Student: The target is the bacterial tRNA threonylcarbamoyladenosine biosynthesis protein TsaE.

Target sequence: MIEKYITKDVTGTLKLASSFAQTLVPGTVVGLTGELGTGKTVFTKGMAQALGVKEKVTSPTFTLINEYHGDVVLYHMDFYRLNSQQEILDIGVEEYFFSDCICVVEWAEKMGEMFPDSSIKVIIRYLNNNDREIEIERPE

Starting minibinder: NNEPFNFLKVLIDFYSMLMDSLEENGVDSKEFAKVADNAYMRGDKAKTDKEEYDVLLDLMEQVYEMSLGNKEVSSAVKKFLDDFKERFKGV

Tutor: Every structure and outcome here is a computed prediction, with no measurement behind it.

Student: In step 1, should the I12L variant bind the target worse than the starting design?

Tutor: Yes, it is predicted to bind far worse. Ile12, on the binder's helix 1, rests against the target's Leu14 and Lys15, and with leucine there is no reliable binding pose. Both side chains are hydrophobic and equal in size, so the position of the branch may matter.

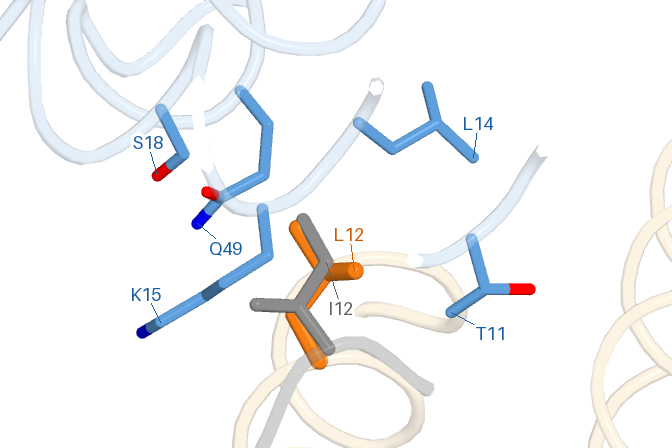
I12L near target Leu14 and Lys15, with the old side chain gray, the new one orange and target residues blue. Throughout, dashed lines are the polar contacts of just the one model drawn; the description keeps to bonds found in a majority of the models.

Student: Is A36T, in step 2, harmful or helpful?

Tutor: Helpful, by the prediction. On helix 2, threonine only grazes the target's Thr11, as alanine did. The binder's Ser16 gains a hydrogen bond to target Lys15, but the contacts at position 36 don't explain the improvement. This variant becomes the parent sequence, the one that further mutations build on.

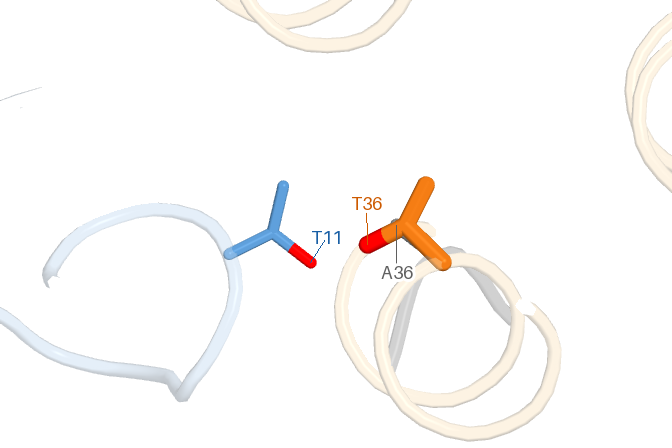
A36T beside target Thr11.

Student: Is step 3, Y40F, expected to keep, gain or lose binding?

Tutor: It is expected to keep it. On helix 2, phenylalanine covers the target's Val10, Leu14 and Lys45 just as tyrosine does, but has no hydroxyl to hydrogen-bond with Lys45. The binder's Asp44 and Ala46 also lose backbone hydrogen bonds to target Lys56. The ring seems to matter more than the hydroxyl. With no gain, the parent sequence keeps Tyr40.

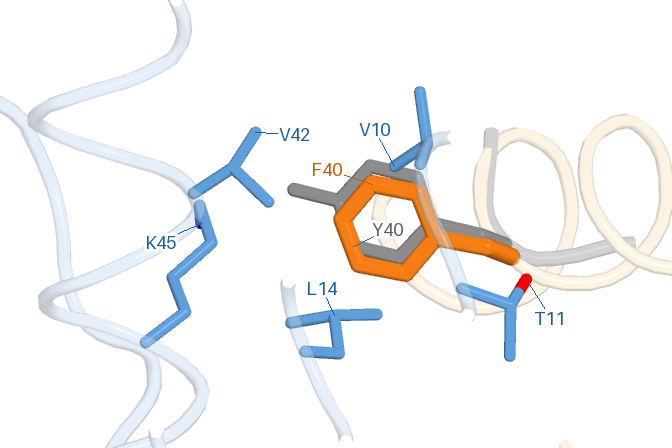
Y40F with target Val10, Leu14 and Lys45.

Student: Does A46D, in step 4, bind better or worse than the parent sequence?

Tutor: Worse; predicted binding drops sharply. Ala46 lies in a binder loop and hydrogen-bonds through its backbone to target Lys56. An aspartate near a lysine sounds attractive, yet no convincing complex forms. Perhaps the larger, charged side chain disturbs the loop shape that presents the backbone.

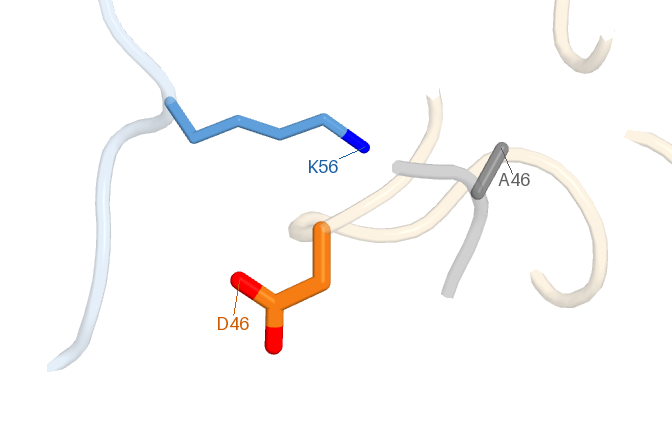
A46D laid onto the earlier design's pose, beside target Lys56.

Student: Step 5 combines P4A, D37W and E52D. Should that bind worse than the parent sequence?

Tutor: Yes, far worse in the prediction, with no dependable pose. In the parent sequence, Pro4 sits in a loop and just brushes target Lys54, while Glu52 on helix 3 forms a salt bridge with target Lys56. Asp37 on helix 2 hydrogen-bonds to the backbone of the target's Val10 and Thr11 and to the Thr11 side chain. Tryptophan cannot accept hydrogen bonds as that carboxylate does, and a shorter acid at 52 may not reach the lysine, but the blame can't be assigned to one mutation.

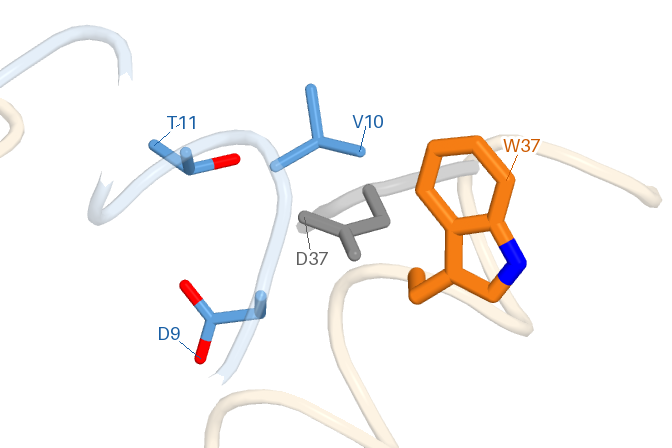
D37W laid onto the earlier design's pose, with target Asp9, Val10 and Thr11.

Student: Does A33E help or harm in step 6?

Tutor: It harms predicted binding. Ala33 on helix 2 lies against target Asp9. Glutamate also reaches target Lys8, but brings its negative charge close to Asp9, and the repulsion plausibly outweighs the added contact. The binder's Tyr40 also stops packing against target Lys45.

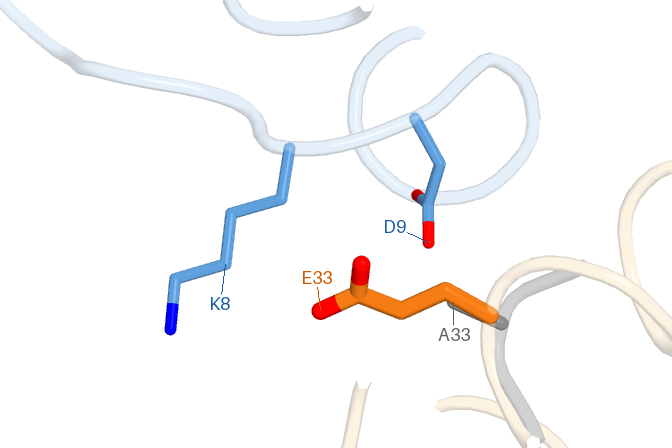
A33E with target Lys8 and Asp9.

Student: Would Y40W, in step 7, keep, gain or lose binding?

Tutor: It is expected to lose a great deal. Tryptophan still touches the target's Val10 and Leu14 and now reaches Val42, while the binder's Leu8 picks up target Leu14. However, both the packing and the hydrogen bond from position 40 to target Lys45 disappear. Since phenylalanine is tolerated without that bond, the likelier problem is the fit of the larger ring.

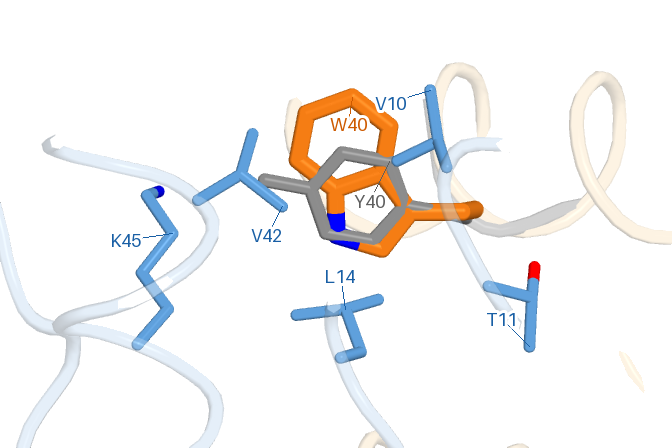
Y40W with target Val10, Leu14, Val42 and Lys45.

Student: Step 8 is A33G. Is that better or worse than the parent sequence?

Tutor: Better; modelled binding improves. Without the methyl group, position 33 hardly meets target Asp9. The binder's Thr36 now settles against target Thr11, hydrogen-bonding through both backbone and side chain. The binder gives up Ser16's hydrogen bond to target Lys15 and Tyr40's packing against target Lys45. Glycine usually costs helix stability, but here it may let helix 2 sit closer. A33G joins A36T in the parent sequence.

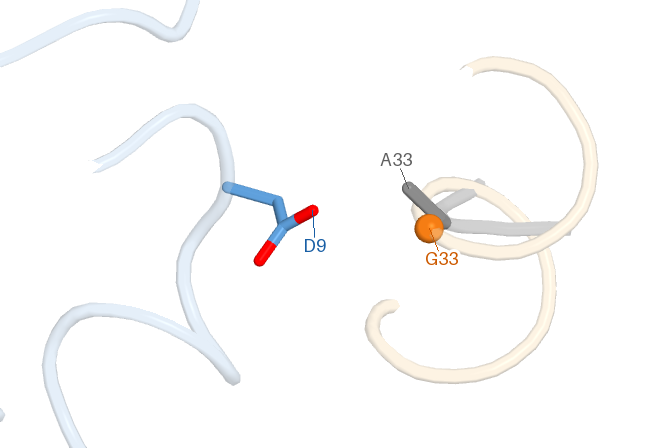
A33G beside target Asp9.

Student: Should step 9, with L11Y, S16M and D37E, bind worse than the parent sequence?

Tutor: Yes, it is predicted to be much worse and has no trustworthy pose. On helix 1 of the parent sequence, Leu11 touches target Thr11 and Ser16 touches target Lys15, and both replacements are bulkier. Glutamate keeps Asp37's charge, but its extra length could misplace the hydrogen bonds to the target's Val10 and Thr11. Any of the three could be responsible.

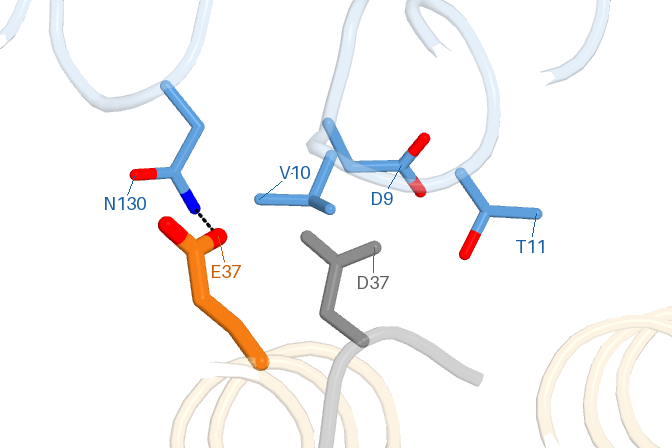
D37E with target Asp9, Val10 and Thr11.

Student: Are V35A, Y40F and E61K together harmful or helpful in step 10?

Tutor: Helpful, according to the prediction. Phe40 gives up the hydrogen bond to target Lys45 but restores packing against it, while still covering Val10 and Leu14. The binder's Asp37 adds a hydrogen bond from its own backbone to target Thr11. Positions 35 on helix 2 and 61 on helix 3 have no lasting target contact before or after. Y40F alone was neutral in an earlier parent sequence, so the credit belongs to the combination, and all three carry forward.

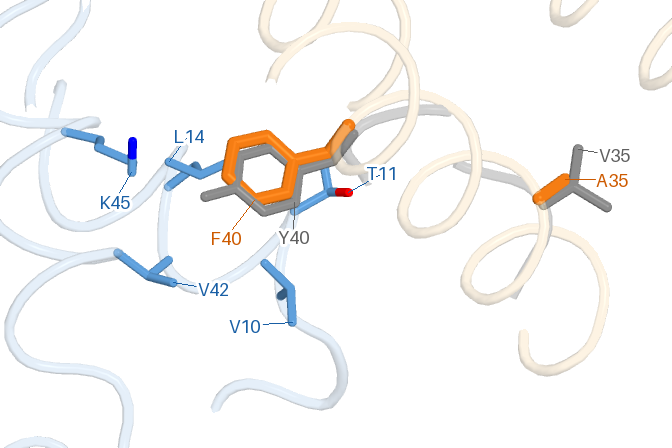
Y40F and V35A, with target Val10, Leu14 and Lys45.

Student: In step 11, is K9Y expected to keep, gain or lose binding?

Tutor: It is expected to lose binding heavily. Lys9 on helix 1 lies against target Gln49, and with tyrosine the binder has no well-defined placement. A rigid ring may not fit where a flexible chain does, or the positive charge may matter. The contact alone doesn't settle it.

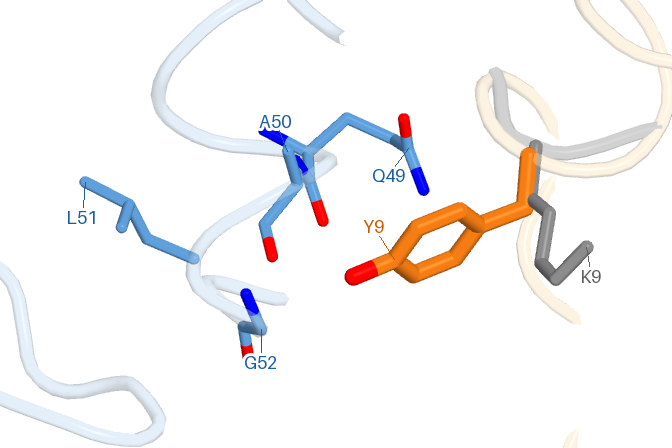
K9Y laid onto the earlier design's pose, near target Gln49, Ala50, Leu51 and Gly52.

Student: Step 12 brings E23K, T36P and F40Y. Better or worse than the parent sequence?

Tutor: Far worse; the prediction offers no credible complex. Glu23 on helix 1 has no stable target contact to lose, and tyrosine at 40 has been accommodated before. Proline removes the Thr36 hydroxyl that bonds to target Thr11 and tends to disrupt helices. That makes it the natural suspect, although this step doesn't isolate it.

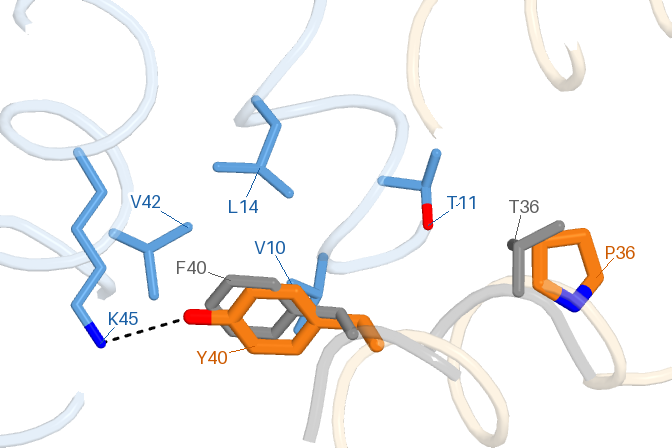
F40Y and T36P, with target Val10, Thr11, Leu14 and Lys45.

Student: Should K9Q, F40Y and A46P, in step 13, weaken binding?

Tutor: Yes, predicted binding is far weaker, and no clear pose emerges. The mutations touch three contact points: Lys9 against target Gln49, Phe40 against target Val10, Leu14 and Lys45, and the Ala46 backbone bonded to target Lys56. Proline could restrict the loop unfavorably, but its effect can't be separated from the others.

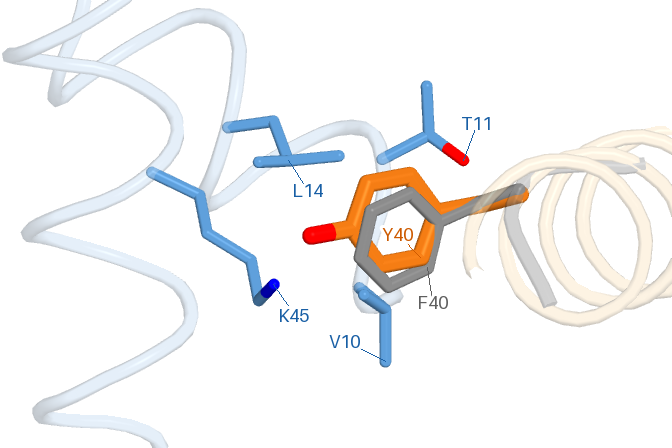
F40Y laid onto the earlier design's pose, with target Val10, Leu14 and Lys45.

Student: Is step 14, D58E, harmful or helpful?

Tutor: Neither, as modelled. Position 58 on helix 3 makes no consistent contact with the target as either acid, so lengthening it probably changes little at the interface. The parent sequence keeps Asp58.

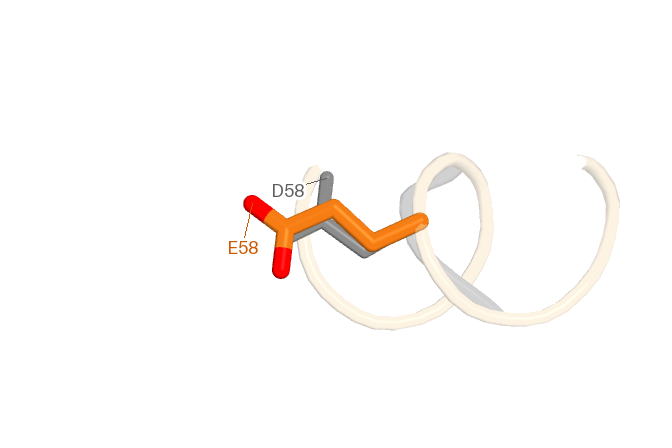
D58E, with no target residue close enough to be drawn.

Student: Would I12L, T36M and F40Y keep, gain or lose binding in step 15?

Tutor: They are predicted to lose a lot. Leu12 keeps isoleucine's contacts with target Leu14 and Lys15. Met36 still touches target Thr11 but loses threonine's hydrogen bonds, and Tyr40 trades packing against target Lys45 for a hydrogen bond. The binder's Ser16 makes a similar trade at target Lys15, while its Asp37 and Gly43 lose backbone hydrogen bonds to target Thr11 and Lys56, respectively. I12L was very damaging alone and may contribute, as may the thinner bonding around Thr11.

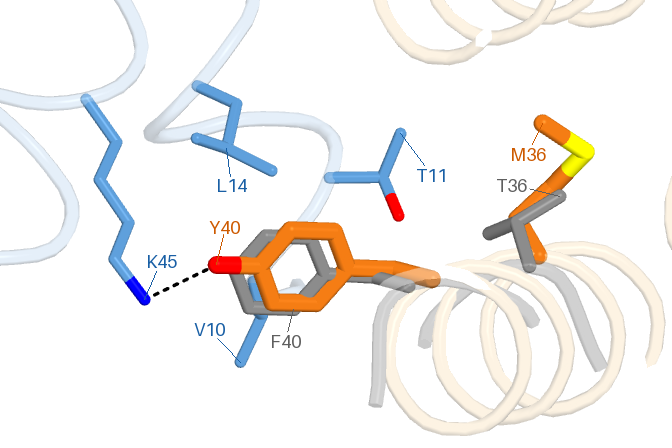
F40Y and T36M, with target Val10, Thr11, Leu14 and Lys45.

Student: Does S75D, in step 16, bind better or worse than the parent sequence?

Tutor: Neither; predicted binding is about the same. Neither serine nor aspartate at this helix 4 position steadily engages the target. The binder's Ser16 gains its hydrogen bond to target Lys15 without evident benefit, and the mutation is not kept.

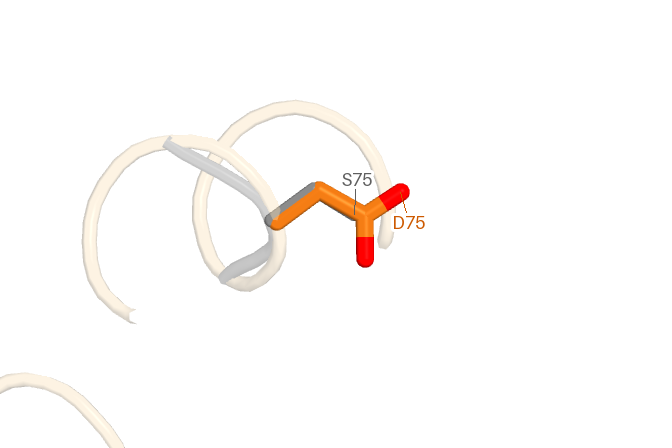
S75D, with no target residue near enough to show.

Student: Should L81M, in step 17, bind worse than the parent sequence?

Tutor: No, it is expected to bind about as well. This exchanges one hydrophobic residue for another on helix 4, and neither holds a target contact. The bond from binder Ser16 to target Lys15 appears again, which suggests it counts for little by itself. Leu81 stays.

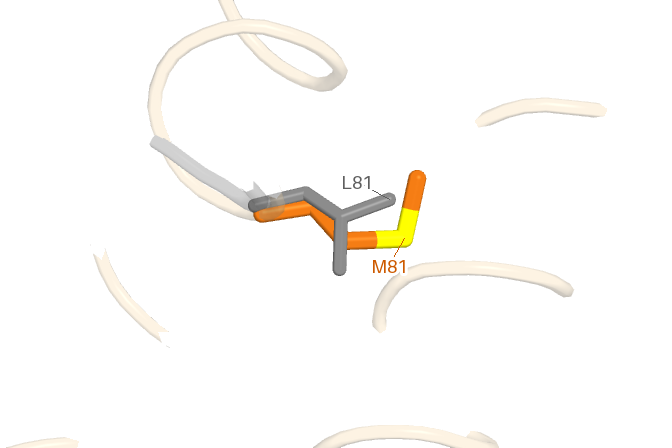
L81M, with no target residue within drawing range.

Student: Does N70S help or harm in step 18?

Tutor: Neither, the prediction suggests. Asparagine and serine are both small and polar, and neither maintains contact with the target from this binder loop. Binder Ser16 once more bonds to target Lys15, and the parent sequence is unchanged.

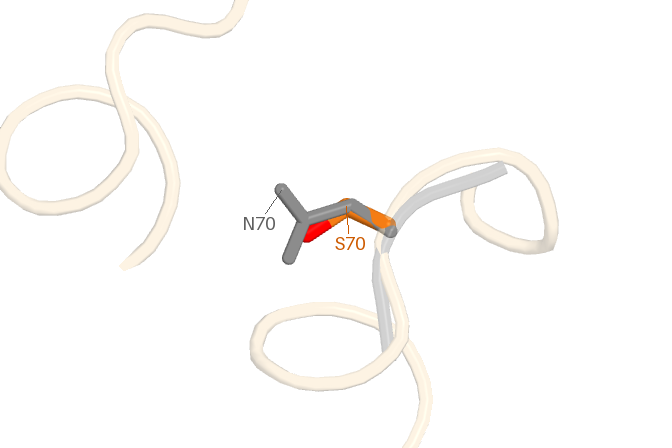
N70S, with no target residue close enough to appear.

Student: Is Y15L, in step 19, expected to keep, gain or lose binding?

Tutor: A large loss is expected. Tyr15 on helix 1 hydrogen-bonds to the target's Asp9 and lies across Asp9, Thr11, Gly12 and Lys15. With leucine, no reliable pose remains. It lacks both the broad ring and the hydroxyl, and either loss could matter.

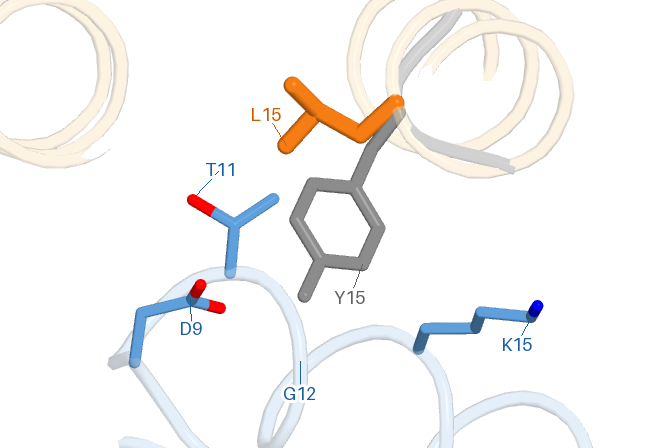
Y15L laid onto the earlier design's pose, with target Asp9, Thr11, Gly12 and Lys15.

Student: Which design is best overall?

Tutor: The one from step 10, carrying A33G, V35A, A36T, Y40F and E61K. It is predicted to bind far better than the start, and its interface is modelled with confidence.

Final sequence: NNEPFNFLKVLIDFYSMLMDSLEENGVDSKEFGKATDNAFMRGDKAKTDKEEYDVLLDLMKQVYEMSLGNKEVSSAVKKFLDDFKERFKGV

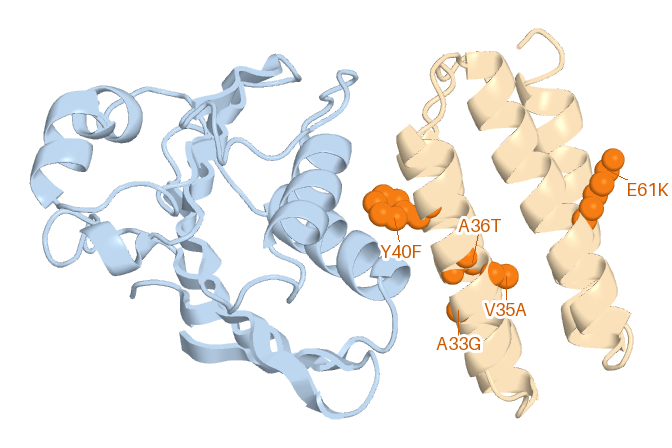
The whole final complex, with the target pale blue, the binder pale orange and side chains that differ from the start as orange spheres.

Student: What does this target want from a binder?

Tutor: The predictions favor two binder helices fitted closely against the target's stretch from Asp9 to Lys15. On helix 1, they prefer isoleucine at 12 and tyrosine at 15 over leucine, and lysine over tyrosine at 9, facing target Gln49. The binder's Leu8, Leu11 and Ser16 add packing.

On helix 2, they favor glycine at 33 beside target Asp9, with threonine at 36 and aspartate at 37 hydrogen-bonding around target Thr11, though Asp37 is never mutated alone. Position 40 suits a single aromatic ring against target Val10, Leu14 and Lys45, with phenylalanine in the best design. Further along, the binder's Asp44 and Glu52 pair with target Lys45 and Lys56, respectively, and the backbone of its Gly43, Asp44 and Ala46 also holds Lys56.

The predictions disfavor an acid at 33 or 46 and tryptophan at 40, along with the combinations that put proline at 36 or 46, methionine at 36 or a larger residue at 37. Single mutations away from the interface leave predicted binding about where it was.